# Nanobody edits against an acyl carrier-related protein

The target is a peptide maturation system acyl carrier-related protein from Lachnospiraceae.

Target sequence: MEKEAIEKWIEEYIENTIHITVDKKISLLDPRNGMLPRDLLQLYFAVESYFGIKFEERNVIDERFDYLCNMVDAIQEKLKKIRTEINTYE

Starting nanobody, numbered sequentially along its chain: QVQLVESGGGLVQAGGSLRLSCAASGSTFSDYNMGWYRQAPGKQRELVAVIFGEDIAHYADSVEGRSTISSDNAKNTVYLQLSSLKPEDTAVYYCNAHLRGSLFGSDEGRYWGQGTQVTVSS

Backbone model:
Amino acid sequence: MEKEAIEKWIEEYIENTIHITVDKKISLLDPRNGMLPRDLLQLYFAVESYFGIKFEERNVIDERFDYLCNMVDAIQEKLKKIRTEINTYE
Amino acid sequence: QVQLVESGGGLVQAGGSLRLSCAASGSTFSDYNMGWYRQAPGKQRELVAVIFGEDIAHYADSVEGRSTISSDNAKNTVYLQLSSLKPEDTAVYYCNAHLRGSLFGSDEGRYWGQGTQVTVSS
Repeated sequence: MEKEAIEKWIEEYIENTIHITVDKKISLLDPRNGMLPRDLLQLYFAVESYFGIKFEERNVIDERFDYLCNMVDAIQEKLKKIRTEINTYE
Repeated sequence: QVQLVESGGGLVQAGGSLRLSCAASGSTFSDYNMGWYRQAPGKQRELVAVIFGEDIAHYADSVEGRSTISSDNAKNTVYLQLSSLKPEDTAVYYCNAHLRGSLFGSDEGRYWGQGTQVTVSS
């Protein structure tokens, strides 16, 4: 349920912003999808903004964003680390 | 500025259910990821659930399968349905609005309600 909903959000973002229908079996890094490196970077930042999470940028793209399912897993992993608030800003 | 008002807390017996509501005013509800946190006496405030838009819900392990978060963006209201309640669910429950584009763990763009008490008796 959570993973399926995250996956759908990503697919809709790619379709609405980049106008590409994602094949889950093809790497997001494969140029035959028609995504340029800047499109993938834009997706990466959109995910961080929408979910309020931060990936470690310099090591992540090759391991986490190579396939849609790996991106979904990376998002869910970060959401599981949402911790108790340290402080309320006052 | 967003203002959050929780309601629906109370005393309930173990195994029971409650629905908490949080009404938001003063800003566009759709700019925020809405959530519920709780704080038991002597413990740190912890996440219960967060909803992204109206479609993506994430739950803490302690309440997964026993809670449902939902959002009605047209009414600027978020709900938390709690079921199969246990005495360890006793806490003050807080509604939270977290502005998109801000990191969780950041104080900016984060707003809290005053809380509503949930007490689960044996």

All structures and effects on binding described here are computed predictions, and none has been confirmed by experiment.

## Binder positions 98 and 58

The first mutant carries H98R in CDR3, where the binder's His98 has no consistent contact with the target. This edit is predicted to boost binding, and the mutant becomes the working design. Arg98 forms a salt bridge with the target's Glu85, and the binder's framework residue Leu47 gains a backbone hydrogen bond with the target's Arg83. Arginine's length and positive charge probably let it reach a carboxylate that histidine leaves unused.

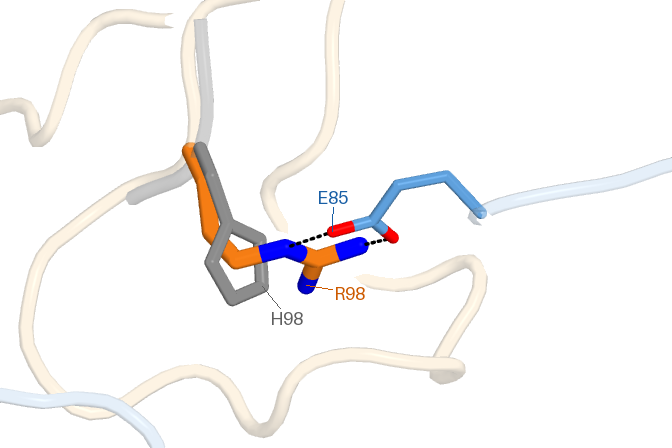
H98R beside the target's Glu85, with the old side chain in gray, the new one in orange and the target in blue. Only one of the repeated predictions is pictured each time, with dashes for its possible hydrogen bonds; only those that persist from model to model count as bonds in the text.

The next mutant combines H58G with R98E. In CDR2, His58 packs against the target's Glu2, Leu79 and Lys80 and hydrogen-bonds to Glu2 and the Leu79 backbone, while Arg98 holds the new salt bridge. The pair is predicted to diminish binding sharply, leaving no reliable pose. Either edit could be responsible, since glycine removes a well-connected ring and glutamate sets a like charge near Glu85.

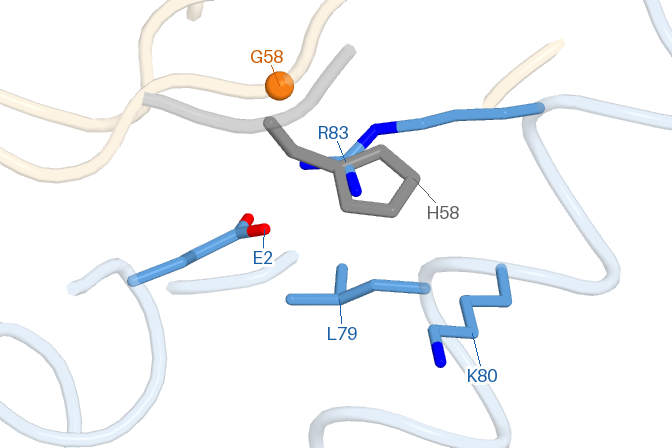
H58G with the target's Glu2, Leu79, Lys80 and Arg83.

## CDR3 along the target's Ser49 to Lys54

R100N replaces a CDR3 arginine that lies against the target's Tyr50. A large drop in binding is predicted. Asn100 only grazes the target's Ser49, and a new hydrogen bond from the binder's Phe52 backbone to Tyr50 does not compensate. Asparagine is probably too short to cover the tyrosine ring.

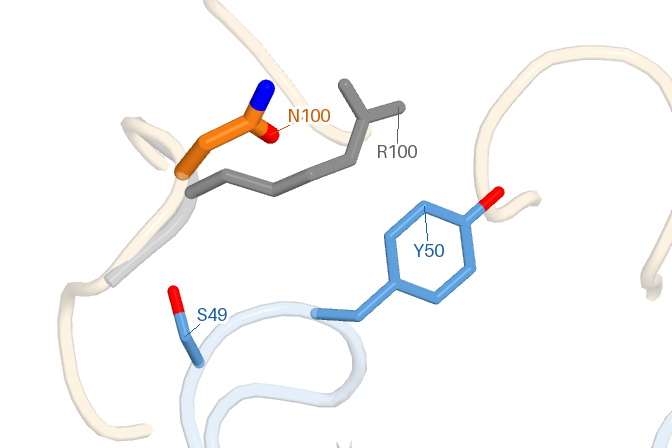
R100N near the target's Ser49 and Tyr50.

R100M exchanges the same arginine, with its contact to Tyr50, for a long, uncharged side chain. This is predicted to diminish binding, though less than asparagine does, so Arg100 stays. Met100 still packs against Tyr50. Length thus seems to supply part of what the position needs, and arginine's flat, charged tip may supply the rest through its attraction to an aromatic ring.

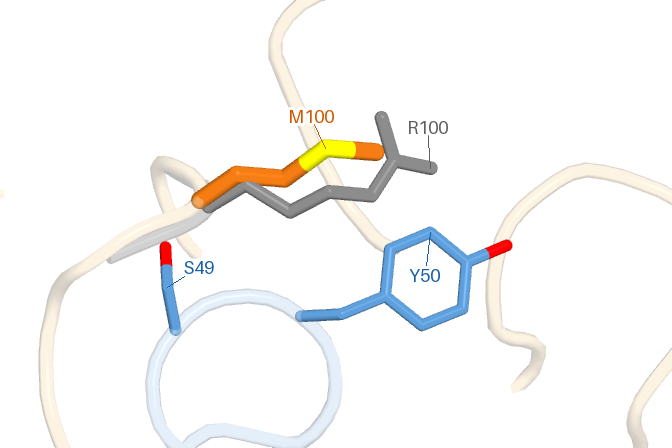
R100M near the target's Ser49 and Tyr50.

G53I and F104T are made together. The binder's Gly53, in CDR2, hydrogen-bonds through its backbone to the target's Tyr50, and Phe104 touches the target's Gly52 and Ile82 while sharing a backbone hydrogen bond with Gly52. The mutant is predicted to diminish binding severely and cannot be placed with confidence. Isoleucine may crowd a close backbone approach, or threonine may leave the ring's space unfilled.

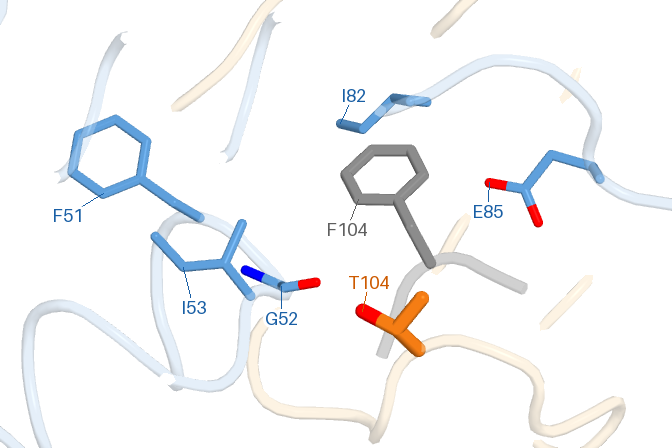
F104T laid onto the earlier pose, with the target's Phe51, Gly52, Ile53, Ile82 and Glu85.

Two CDR3 edits follow, L103F and D107R. Leu103 rests on the target's Ile53 and Lys54, whereas Asp107 has no lasting partner. Together they are predicted to boost binding, and both enter the working design. Phe103 keeps the leucine's contacts and extends to the target's Glu48 and Gly52. Arg107 hydrogen-bonds to the target's Thr88 and packs against Thr88 and Tyr89. The broader ring and the longer, positive side chain each plausibly help on this acidic target, but their shares cannot be separated.

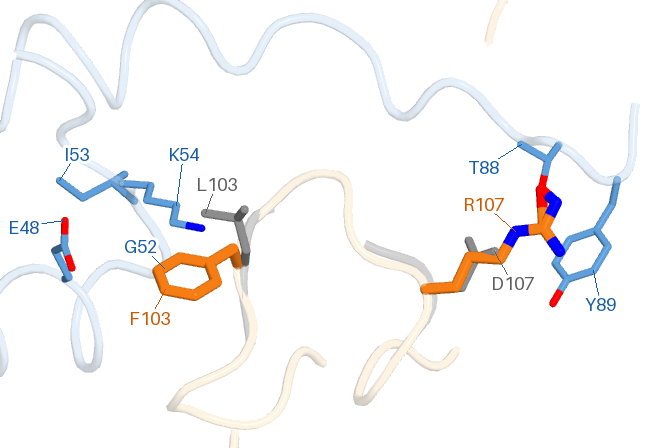
L103F and D107R with the target's Glu48, Gly52, Ile53, Lys54, Thr88 and Tyr89.

## CDR2 against the target's helices

F52R is paired with G101S. The binder's Phe52 sits against the target's Tyr50, Phe51 and Leu79, and Gly101 in CDR3 makes a backbone hydrogen bond with the target's Ser49. Predicted binding falls steeply, and no dependable pose emerges. A charge is likely unwelcome in this hydrophobic patch, although serine could also disturb the loop where it meets Ser49.

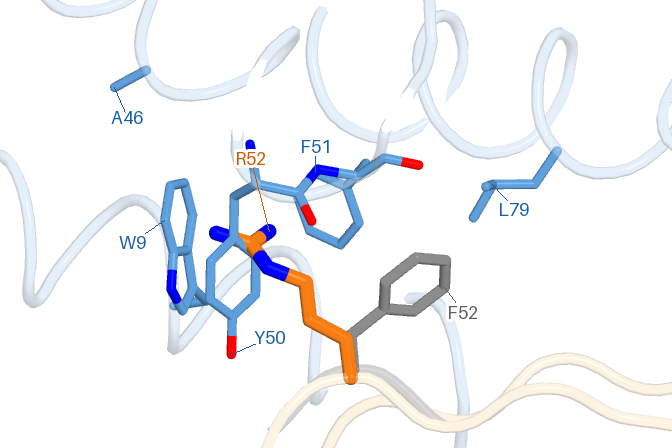
F52R laid onto the earlier pose, among the target's Trp9, Tyr50, Phe51 and Leu79.

F52N tests that position alone, replacing the ring that touches Tyr50, Phe51 and Leu79 with a small amide. It is predicted to diminish binding greatly, again without a credible pose. With no second edit involved, the result suggests that Phe52's nonpolar packing is central to the interface.

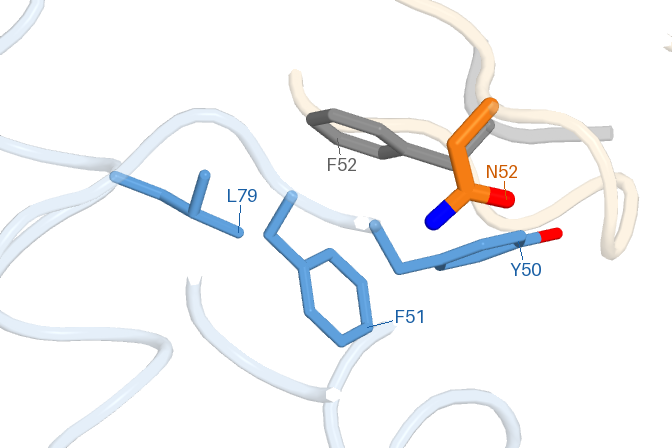
F52N laid onto the earlier pose, with the target's Tyr50, Phe51 and Leu79.

Another mutant joins I56V to G101R. The binder's Ile56 nestles among the target's Ala5, Ile6, Trp9 and Phe51, and Gly101 supplies the backbone bond to Ser49. The prediction is a large loss of binding, with the complex left uncertain. Valine may underfill the hydrophobic site, but adding a bulky side chain at a closely apposed glycine could be enough by itself.

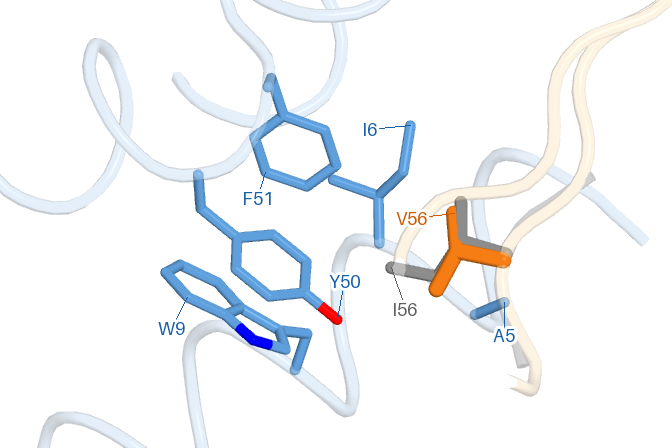
I56V laid onto the earlier pose, with the target's Ala5, Ile6, Trp9, Tyr50 and Phe51.

H58R and R98H swap two residue types, altering His58's contacts with Glu2, Leu79 and Lys80 and Arg98's bridge to Glu85. The swap is predicted to diminish binding drastically and yields no trustworthy pose. Since the starting design binds in the model with His98, suspicion falls mainly on Arg58. It could in principle pair with Glu2, but may fit poorly where a compact ring both packs and hydrogen-bonds.

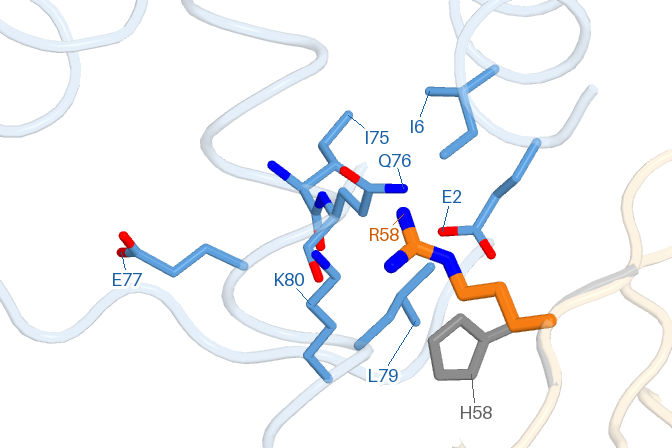
H58R laid onto the earlier pose, near the target's Glu2, Ile6, Leu79 and Lys80.

## The target's Glu85 and the central aromatic contacts

A57S and G105P alter two marginal contacts: the binder's Ala57 brushes the target's Glu2, and Gly105 brushes Glu85. This mutant is predicted to diminish binding markedly. The new residues touch the same partners just as lightly, but the framework loses its hold on Glu85, including Tyr37's packing and hydrogen bond and a backbone bond from Arg45. Proline may restrict CDR3 in a way that displaces this stretch of the target, though a role for Ser57 cannot be excluded.

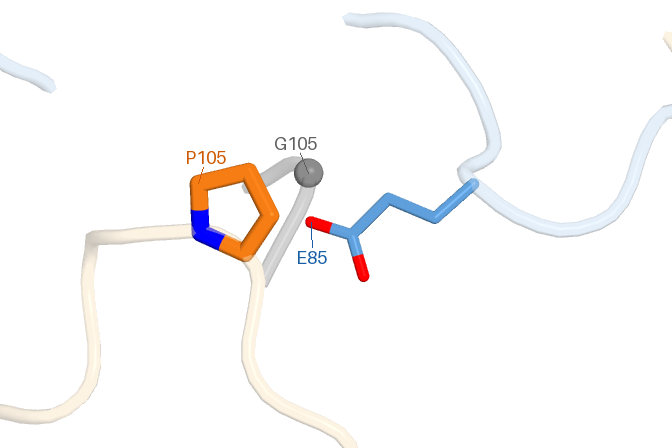
G105P beside the target's Glu85.

S102Q lengthens a CDR3 residue that only skims the target's Gly52. Predicted binding is essentially unchanged, and the working design keeps serine. Gln102 is just as peripheral, which probably explains the tolerance. Elsewhere, the binder's Arg110 gains packing against Glu85 while Tyr37 loses its hydrogen bond to it.

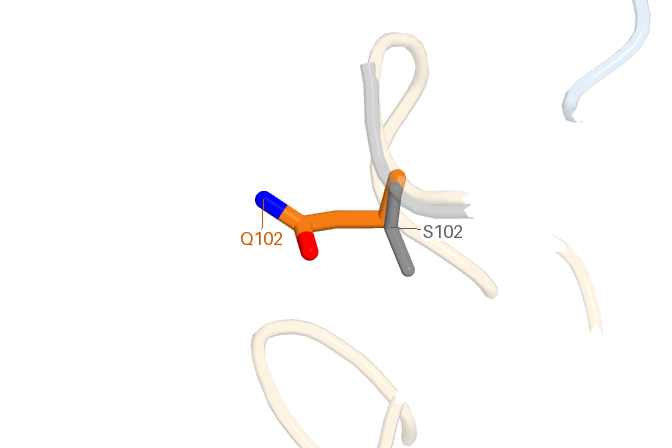
S102Q, with no target residue close enough to be drawn.

F52R returns, now with G101R, at the ring that contacts Tyr50, Phe51 and Leu79 and the glycine that bonds to Ser49. These edits are predicted to diminish binding heavily, and the pose is unresolved. The result agrees with a need for a nonpolar residue at binder position 52. It says less about Gly101, which has only been changed alongside other contact residues.

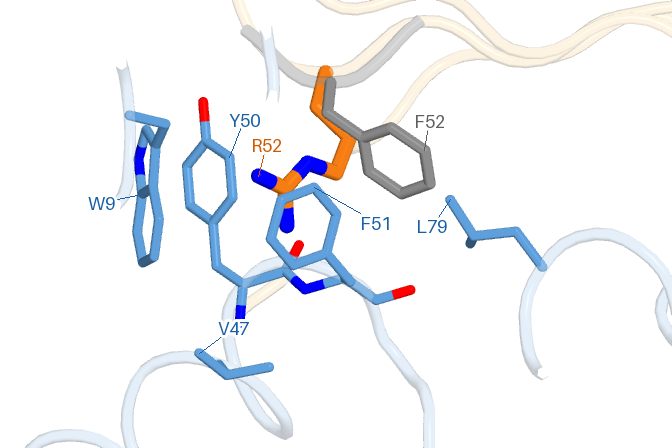
F52R laid onto the earlier pose, among the target's Trp9, Val47, Tyr50, Phe51 and Leu79.

F52W and R100Q change two binder residues that both touch the target's Tyr50, with Phe52 also reaching Phe51 and Leu79. Binding is predicted to fall a long way. Trp52 retains all three partners and hydrogen-bonds to the Tyr50 backbone, and Gln100 still packs on Tyr50. The binder's Arg98 also gains a bond to that backbone, and Arg107 reaches the target's Glu90. However, the binder's Asn33 loses its bond to the Tyr50 backbone, and Tyr37 lets go of Glu85. The larger ring may shift the fit, but the earlier edits at position 100 suggest that losing arginine is itself costly.

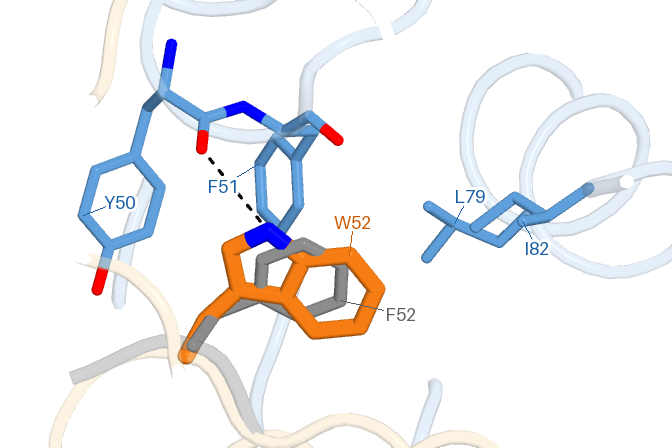
F52W with the target's Tyr50, Phe51, Leu79 and Ile82.

F104Y adds a hydroxyl to the binder ring that contacts the target's Gly52 and Ile82. The edit is predicted to diminish binding and is set aside. Tyr104 preserves both contacts and the backbone bond to Gly52, but Glu85 loses its salt bridges with the binder's Arg98 and Arg110 and its hydrogen bond with Tyr37. Arg98 turns instead to the target's Ser49, Tyr50 and Gly52. In this setting, the hydroxyl appears to unsettle the network around Glu85.

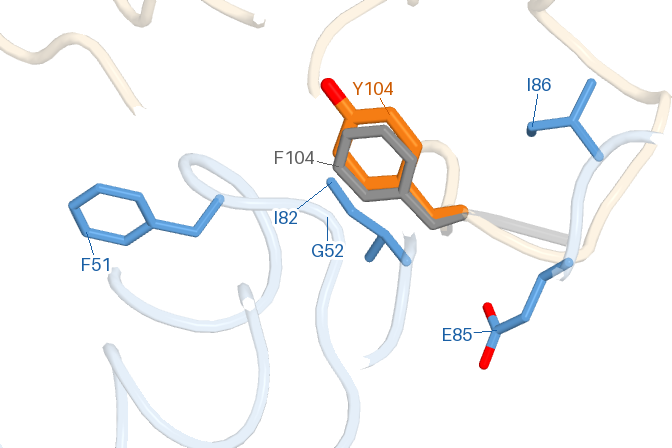
F104Y with the target's Phe51, Gly52, Ile82, Glu85 and Ile86.

Y59H is combined with R98K. The binder's Tyr59 makes only glancing contact with Glu2, while Arg98 bridges to Glu85. The combination is predicted to diminish binding strongly, with no well-defined pose. Lysine keeps the charge but lacks arginine's forked hydrogen-bonding tip, and Tyr59 may support CDR2 from within the nanobody. The contacts alone do not explain so large a loss.

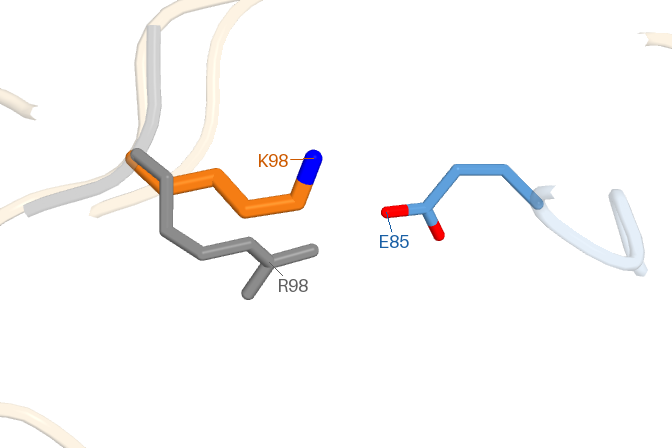
R98K laid onto the earlier pose, beside the target's Glu85.

V50I accompanies F104Y in a further mutant. The binder's Val50, in CDR2, has no steady partner, and Phe104 contacts the target's Gly52 and Ile82. This pair is predicted to boost binding and is adopted. Ile50 reaches Ile82, while Tyr104 keeps its backbone bond and packs against the target's Phe51, Gly52 and Ile82. The binder's Leu47 adds packing on Arg83, Arg45 loses its backbone bond with Glu85, and both salt bridges to Glu85 are present. Because F104Y alone is unfavorable, V50I makes the difference, perhaps by filling a gap beside Ile82 so that the tyrosine sits well. Whether isoleucine would help equally beside Phe104 is untested.

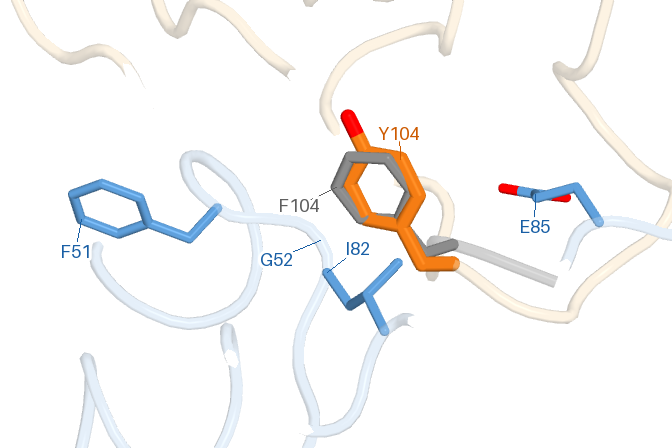
F104Y with the target's Phe51, Gly52, Ile82 and Glu85.

## The assembled interface

The best design overall carries V50I, H98R, L103F, F104Y and D107R. It has a confidently modelled interface and is predicted to bind far better than the starting nanobody.

Its sequence is: QVQLVESGGGLVQAGGSLRLSCAASGSTFSDYNMGWYRQAPGKQRELVAIIFGEDIAHYADSVEGRSTISSDNAKNTVYLQLSSLKPEDTAVYYCNARLRGSFYGSREGRYWGQGTQVTVSS

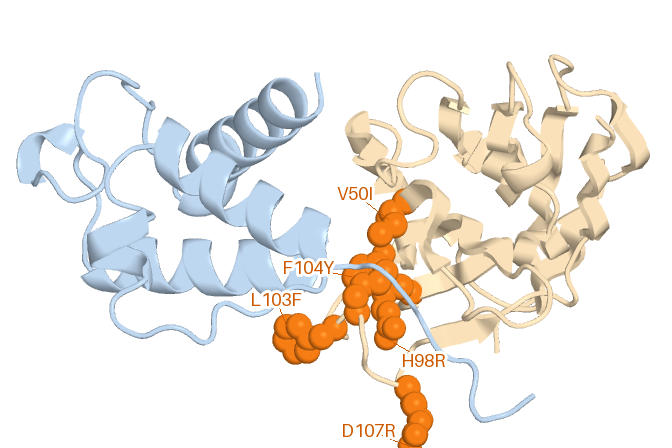
The whole complex, with the target in pale blue, the binder in pale orange and side chains that differ from the start as orange spheres.

The predictions favor a binder that covers the target's hydrophobic surface at Tyr50, Phe51, Leu79 and Ile82. This means phenylalanine at binder position 52 and an aromatic ring at 104, with tyrosine favored only in the company of Ile50. Arginine at 100 suits the target's Tyr50 better than asparagine or methionine. Ile56 near the target's Trp9 and His58 between its Glu2 and Leu79 are worth retaining, as are the binder's Gly53 and Gly101, although none of these four was edited alone.

Around that core, the predictions favor positive charge at the target's Glu85, supplied by Arg98 and Arg110 and flanked by the framework's Tyr37 and Trp112. The pair of Phe103 and Arg107 extends coverage to the target's Glu48 and Tyr89, while binder position 102 tolerates either serine or glutamine. The changes to avoid are polar or charged residues at binder position 52, shorter side chains at 100, and edits that loosen the hold on Glu85, possibly including proline at 105. A conservative substitution is not necessarily safe here, since its predicted effect can depend on its neighbors.